# Antibody variants against a DUF6456 domain-containing protein

The target is a DUF6456 domain-containing protein from Hyphomicrobiales: MASRGVLDPAQVAAADRFRALFEAMGGKGAGAIDYGRERVDGGKAREPITERQMNAGRELARCRDLLGARLYGLVCAVCGEGYALHEVAGKEKRARLVAADMLRMGLDDLAAMWRLATRR

The starting antibody Fv, with its heavy chain (HC) and light chain (LC) each numbered sequentially: VH: EVQLVQSGAEVKKPGSSVKVSCKASGYIFYFHQISWVRQAPGQGLEWMGEINQIVGLEYYAQKFQGRVTITADESTSTAYMELSSLRSEDTAVYYCARSMRSSPEAFDYWGQGTLVTVSS VL: NFMLTQPHSVSESPGKTVTISCTRSSGSIRSNTVQWYQQRPGSAPTTVIYRYNERLSGVPDRFSGSIDSSSNSASLTISGLKTEDEADYYCQSYDSDVSEDVFGGGTKLTVL

This is the structural model for those sequences.
Amino acid sequence: MASRGVLDPAQVAAADRFRALFEAMGGKGAGAIDYGRERVDGGKAREPITERQMNAGRELARCRDLLGARLYGLVCAVCGEGYALHEVAGKEKRARLVAADMLRMGLDDLAAMWRLATRR
Amino acid sequence: EVQLVQSGAEVKKPGSSVKVSCKASGYIFYFHQISWVRQAPGQGLEWMGEINQIVGLEYYAQKFQGRVTITADESTSTAYMELSSLRSEDTAVYYCARSMRSSPEAFDYWGQGTLVTVSS
Amino acid sequence: NFMLTQPHSVSESPGKTVTISCTRSSGSIRSNTVQWYQQRPGSAPTTVIYRYNERLSGVPDRFSGSIDSSSNSASLTISGLKTEDEADYYCQSYDSDVSEDVFGGGTKLTVL
């Protein structure tokens, strides 16, 4: 990630774990999955939700509950979708600094929830 | 599909205020900055300001500082622009525009425009 | 603060190529990316080019963007002109010194 140069090892581990969960859900919008609805698009049934997707979905829901909607959305964009922080934070310099602090705070919270420790 | 739908045309007297709404749908509302851009009859585009909901900041063009207020209501996915102390020179079509995620310097979707006419 | 200057109007025949310039008055054209918008009469602007030369999804490849550091300008080039290309075109860039978006004055393209 473009912002990894300013992250400590626990934050990096949290980001990596988040990305793995996000990818298990098929990418975008993972927290919005509807477990009770069969999706039909263009007259063709979609594949059923796997156990891996269900487990990832529950864990991402925990992340959303912990972080709140805005911070979860930021972590999704940067750590899940792979956007650079400046792409998400906008063009204004102060907004980028604030977004960087928000991202670090969110990853600290995830690291604490997952009990991730620094390797040093 | 992304849509930005604006409130209807308004006729105002000099010295009054106007508040234009821009209802967003088809995307995660707070995830993109919203700018307001106006166009006087027969004239070019003029940027007024933006709201960045991810970081909770607003920015205004110096020309409008003190007269414009840009707000947003997450619960209704609606952005607002309020312009006070109206003059005849404020007669224009007012547009909302969404910043592109991958290039926030660019606007990727525009509202249909709201004509505000200021006449004595 | 910088300004973006565009020709007031340009015209060309169907099937031909036109280039619309956007000259930055101070500071380098490379300091802030340039975007291009199309506005047909009575309609909202639509986005054609972002980041100097990237087309927005759905924009035909006959639209292209470029920059020229020696003239401190960006350009929108439309090849294979069609009558539907008749519109006003605006360049835009962000002025990071004052945290404001700047639009060029606009260019009316007539296809004759």

All structures and outcomes come from comparing computer-predicted interfaces, and none is measured.

## The CDR-H2 loop

Q: In round 1, what does HC Val55Tyr do to the starting design?

A: It is predicted to impair binding severely. HC Val55 nestles against a nonpolar helical patch formed by target Ala95, Val98, Ala99 and Met102. With tyrosine, no reliable complex emerges, possibly because the ring is too large for the site. The starting design remains the current lead.

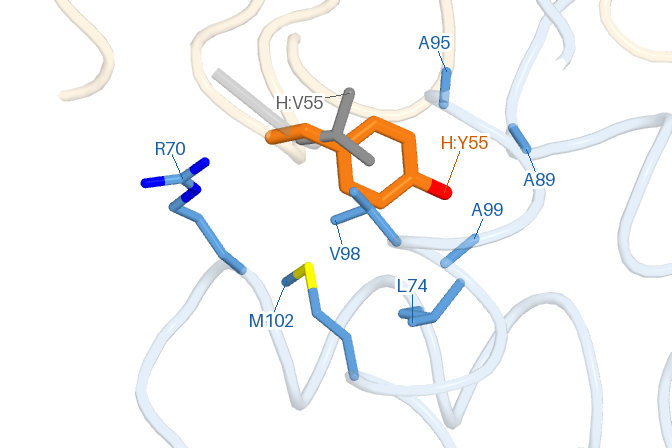
HC Val55Tyr, with the old side chain gray, the new one orange, and target residues including Ala95, Val98, Ala99 and Met102 blue. Dashes in these pictures mark polar contacts in a single prediction; the text follows the consensus of the predictions, so the two can differ.

Q: How does HC Leu57Glu fare in round 2?

A: Predicted binding is greatly impaired, and the change is dropped. HC Leu57 rests against target Arg94 and Ala95. Glutamate might seem a natural partner for arginine, but the variant cannot be placed on the target with confidence. Leucine's nonpolar contact may matter more here than an opposite charge.

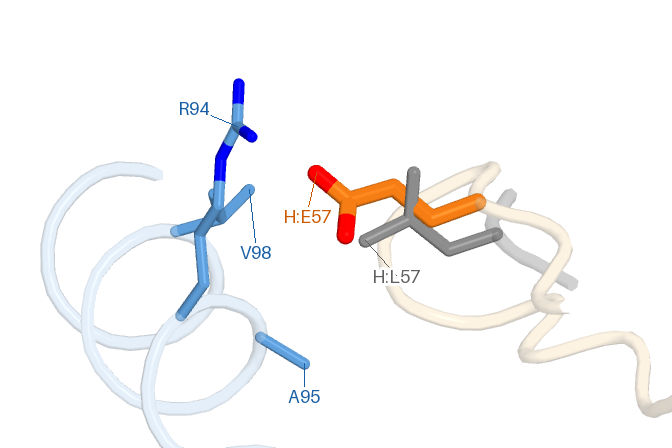
HC Leu57Glu beside target Arg94, Ala95 and Val98.

## The CDR-L3 and CDR-H1 loops

Q: Round 3 makes the change LC Tyr94Trp in CDR-L3. What follows?

A: The change is predicted to improve binding and joins the current lead. Tyrosine lies against target Lys91, whereas tryptophan covers both Lys91 and Glu92 and forms a hydrogen bond to the Lys91 backbone. HC Tyr59 loses its hydrogen bond to target Glu92, but the larger ring's broader contact with this loop appears to outweigh that.

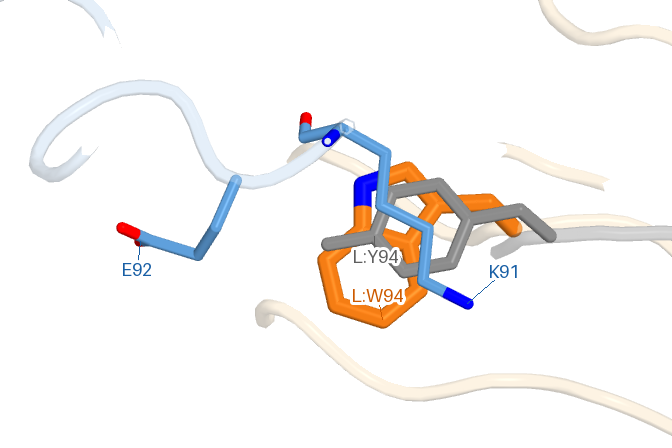
LC Tyr94Trp with target Lys91 and Glu92.

Q: What is the effect of HC Tyr30Leu, in CDR-H1, in round 4?

A: Modelled binding improves, so leucine is carried forward alongside LC Trp94. It keeps tyrosine's contact with target Arg70 but gives up a hydrogen bond to the backbone of target Ala69. Meanwhile, the backbones of HC Ile54 and Val55 gain hydrogen bonds to target Arg70, and HC Ile54 meets target Leu74. The smaller side chain may let CDR-H2 settle closer to this helix.

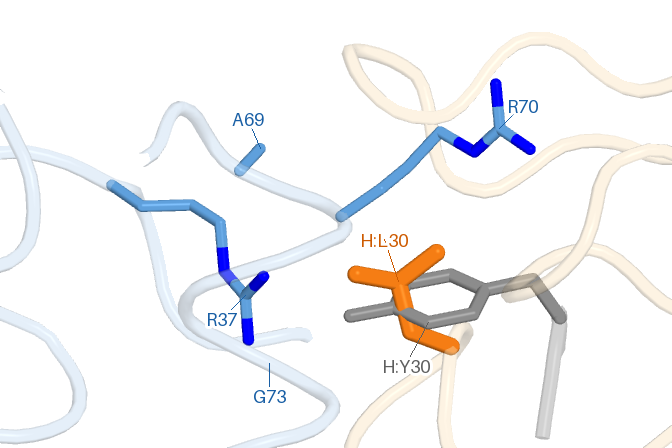
HC Tyr30Leu near target Ala69, Arg70 and Gly73.

Q: What happens with HC Gln33Lys, in the same loop, in round 5?

A: A large impairment of binding is predicted, and glutamine stays. HC Gln33 forms a hydrogen bond to the backbone of target Val88, while the lysine variant has no dependable bound arrangement. Lysine can also donate hydrogen bonds, but its extra length and charge probably fit poorly where a neutral amide meets the target's main chain.

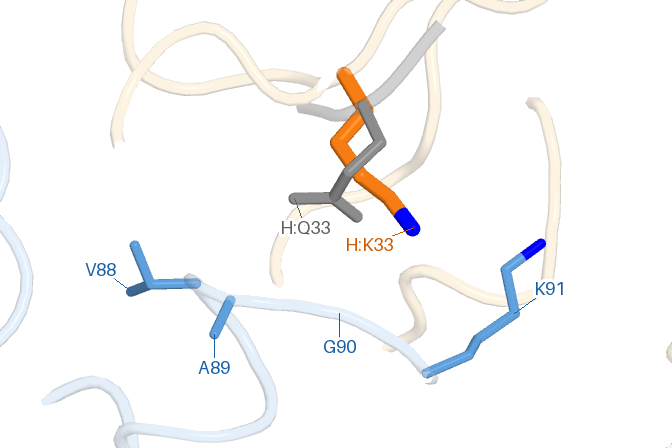
HC Gln33Lys alongside target Val88, Ala89, Gly90 and Lys91.

Q: Round 6 brings LC Trp94Glu in CDR-L3. How does it compare with the current lead?

A: It is expected to impair binding sharply, so tryptophan is retained. The indole ring lies across target Lys91 and Glu92, and with glutamate the antibody's placement becomes uncertain. Glutamate could in principle pair with the lysine, but it lacks the flat surface that tyrosine and tryptophan share, and target Glu92 may repel it.

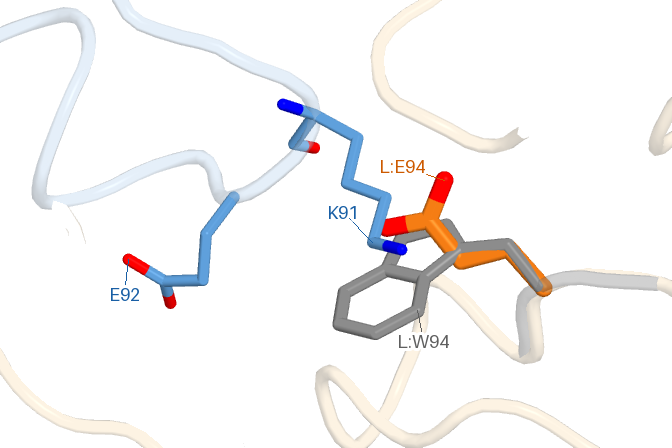
LC Trp94Glu, laid onto the earlier design's pose, with target Lys91 and Glu92.

Q: What does HC Gly26Glu, in CDR-H1, do in round 7?

A: It impairs predicted binding and is set aside. Neither residue makes lasting contact with the target, yet HC Arg101 loses its contact with target Glu87. The effect seems indirect: glycine allows backbone shapes that other residues resist, so replacing it may shift the loops.

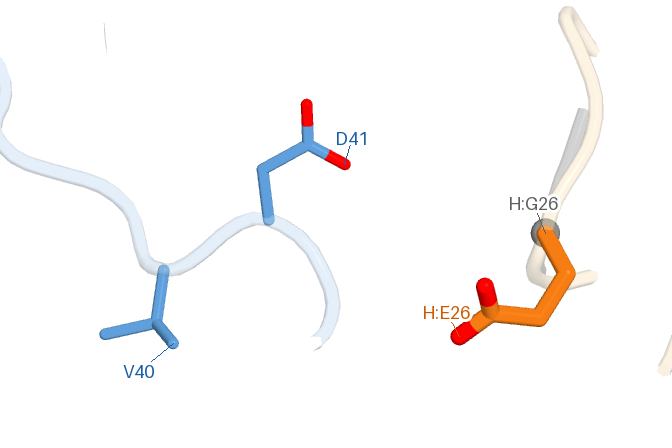
HC Gly26Glu shown with target Val40 and Asp41.

Q: In round 8, what comes of LC Asp101Gln in CDR-L3?

A: Binding is predicted to be heavily impaired, and the current lead keeps aspartate. LC Asp101 forms a salt bridge with target Lys91, which the neutral glutamine only grazes. The hydrogen bond from LC Ser99 to target Glu92 also disappears. A negative charge here appears important for holding this target loop.

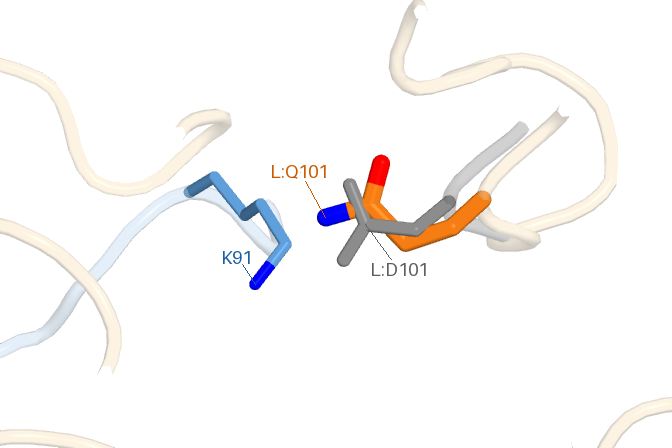
LC Asp101Gln next to target Lys91.

## Across the heavy-chain loops

Q: How does the design respond to HC Phe107Ile, in CDR-H3, in round 9?

A: Computed binding is strongly impaired, so phenylalanine stays. HC Phe107 merely brushes target Lys91, and isoleucine has no consistent target contact. That small difference does not explain so large an effect. The ring may instead support CDR-H3 or the pairing of the two chains.

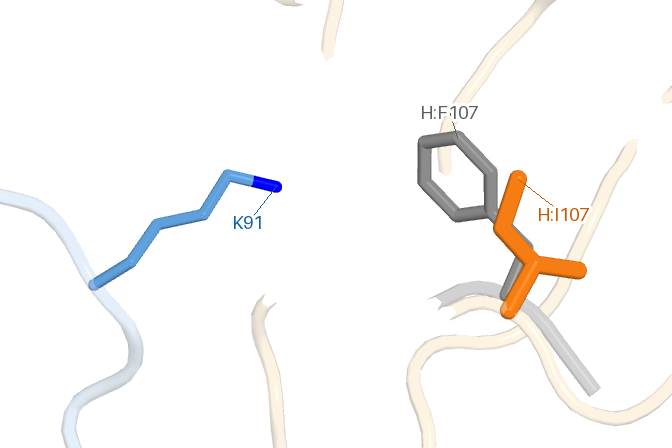
HC Phe107Ile with target Lys91.

Q: What about HC Phe29Leu, in CDR-H1, in round 10?

A: This change is predicted to impair binding and is not kept. Neither side chain steadily touches the target, but contacts vanish elsewhere: HC Phe31 with target Ala77, HC Ile54 with target Leu74, and HC Arg101 with target Glu87. Phenylalanine plausibly braces the loop from within, positioning the residues that do reach the target.

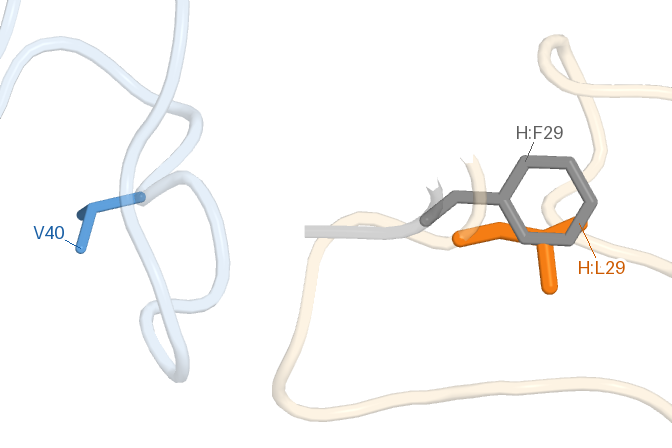
HC Phe29Leu shown with target Val40.

Q: Round 11 introduces HC Ile54Arg in CDR-H2. What is the result?

A: The prediction is impaired binding, which leaves the current lead as it is. Arginine preserves the hydrogen bond between its own backbone and target Arg70, but trades isoleucine's contact with target Leu74 for a hydrogen bond to the target Val88 backbone. HC Arg101 also gains a salt bridge with target Glu81.

However, HC Gln33 loses its bond to target Val88, HC Val55 its backbone bond to target Arg70, and HC Phe31 its contact with target Ala77. Arginine may compete with HC Gln33 for the same backbone, disrupting more than it adds.

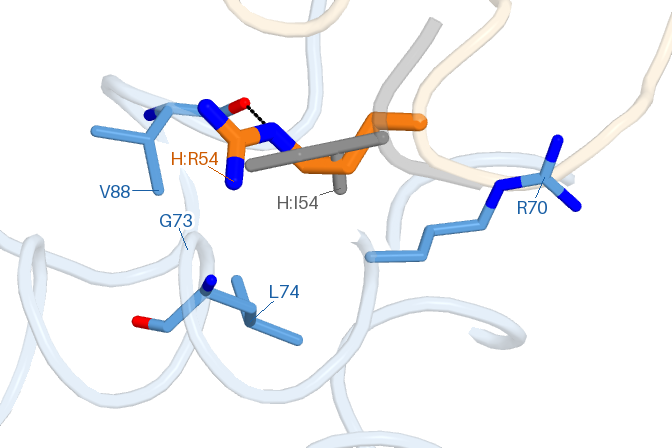
HC Ile54Arg among target Arg70, Gly73, Leu74 and Val88.

Q: How does HC Phe31Trp, in CDR-H1, fare in round 12?

A: It is predicted to improve binding and enters the current lead. Phenylalanine sits against target Gly73 and Ala77. Tryptophan keeps the Ala77 contact, extends to target Cys76, Glu81 and Tyr83, and forms a hydrogen bond to the Gly73 backbone. The small residues on this helix probably leave room for the wider ring, whose NH provides a donor that phenylalanine lacks.

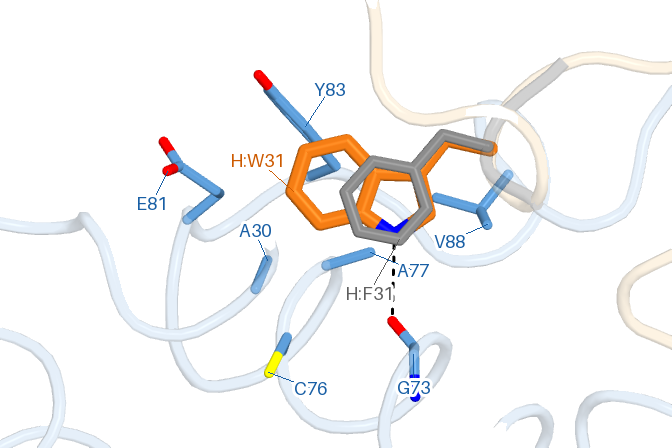
HC Phe31Trp with target residues including Gly73, Cys76, Ala77, Glu81 and Tyr83.

## Around target Val88 to Lys91

Q: In round 13, what does HC Gln33Ile do in CDR-H1?

A: It greatly impairs modelled binding and is discarded. Isoleucine's side chain cannot make glutamine's hydrogen bond to the target Val88 backbone, and it only skims target Ala89 and Gly90. HC Leu30, Arg101 and Glu105 also lose contact with target Arg70, Glu87 and Lys91, respectively. HC Ile54 now touches target Val88 and HC Tyr59 bonds to target Glu92, but these gains apparently cannot replace the polar anchor.

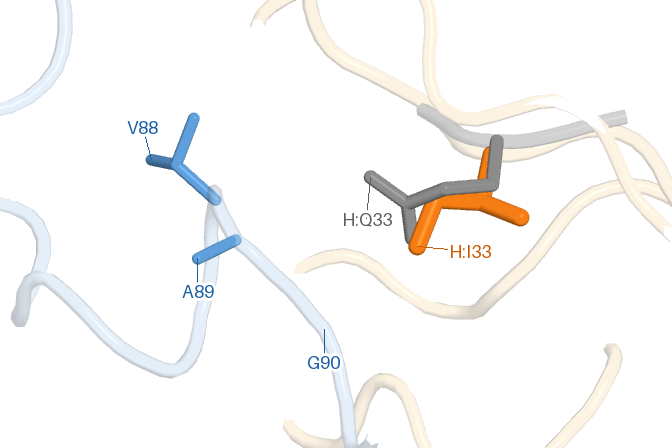
HC Gln33Ile beside target Val88, Ala89 and Gly90.

Q: What follows from HC Glu50Thr, in CDR-H2, in round 14?

A: Predicted binding is essentially unchanged, and the current lead keeps glutamate. HC Glu50 forms a salt bridge with target Lys91, while threonine makes no persistent target contact. This bridge seems dispensable, unlike the one from LC Asp101 to the same lysine. The contacts alone do not explain the difference.

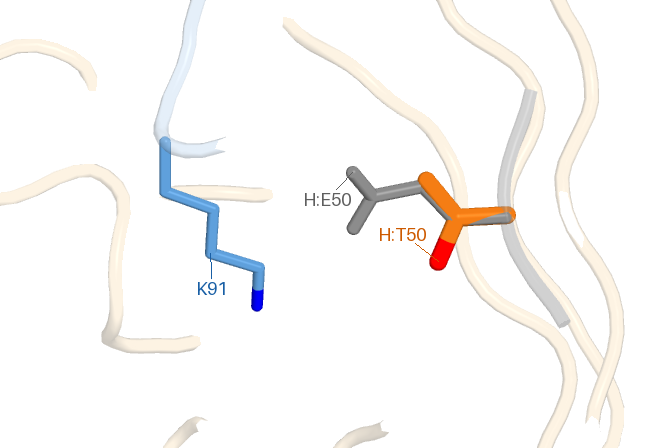
HC Glu50Thr near target Lys91.

Q: Round 15 applies HC Gln33Lys again, now with HC Trp31 nearby. What happens?

A: Once more it is predicted to impair binding severely, and it is rejected. Glutamine bonds to the target Val88 backbone, whereas lysine yields no trustworthy complex. Together with the isoleucine result, this suggests that the site depends on the reach and hydrogen bonding of a neutral amide.

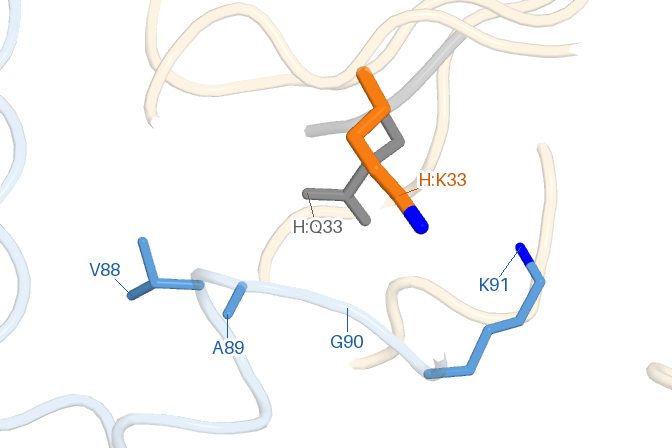
HC Gln33Lys with target Val88, Ala89, Gly90 and Lys91.

## The whole interface

The best design is the current lead from round 12, combining LC Tyr94Trp, HC Tyr30Leu and HC Phe31Trp. Its interface is modelled with confidence, and it is predicted to bind far better than the starting design.

Its sequence is: VH: EVQLVQSGAEVKKPGSSVKVSCKASGYIFLWHQISWVRQAPGQGLEWMGEINQIVGLEYYAQKFQGRVTITADESTSTAYMELSSLRSEDTAVYYCARSMRSSPEAFDYWGQGTLVTVSS VL: NFMLTQPHSVSESPGKTVTISCTRSSGSIRSNTVQWYQQRPGSAPTTVIYRYNERLSGVPDRFSGSIDSSSNSASLTISGLKTEDEADYYCQSWDSDVSEDVFGGGTKLTVL

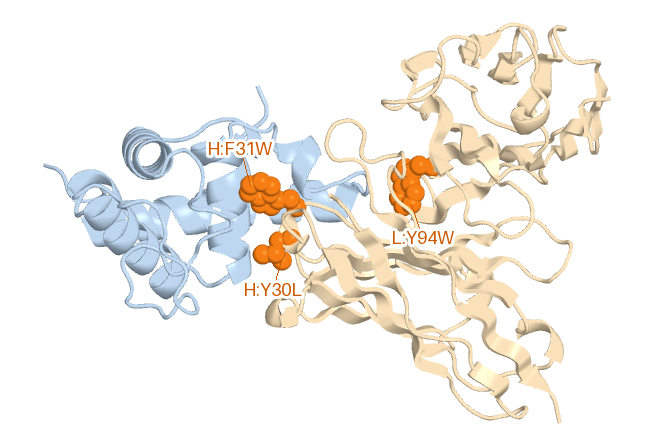
The whole final complex, with the target pale blue, the binder pale orange, and the side chains that differ from the start as orange spheres.

Along the target surface from Arg70 to Tyr83, the predictions favor leucine over tyrosine at HC position 30, tryptophan over phenylalanine at HC 31, and isoleucine over arginine at HC 54. Against the target helix from Arg94 to Met102, they favor modest nonpolar side chains, as in HC Val55 and Leu57.

From target Val88 to Glu92, they favor a neutral amide at HC 33 to bond with the backbone, a broad aromatic ring at LC 94, and a negative charge at LC 101 to pair with target Lys91. The charge at HC 50 appears optional.

The predictions argue against a bulky ring at HC 55, glutamate at HC 57 or LC 94, and lysine or isoleucine at HC 33. They also favor keeping HC Gly26, Phe29 and Phe107, which have little or no contact with the target but may hold the binding loops in shape.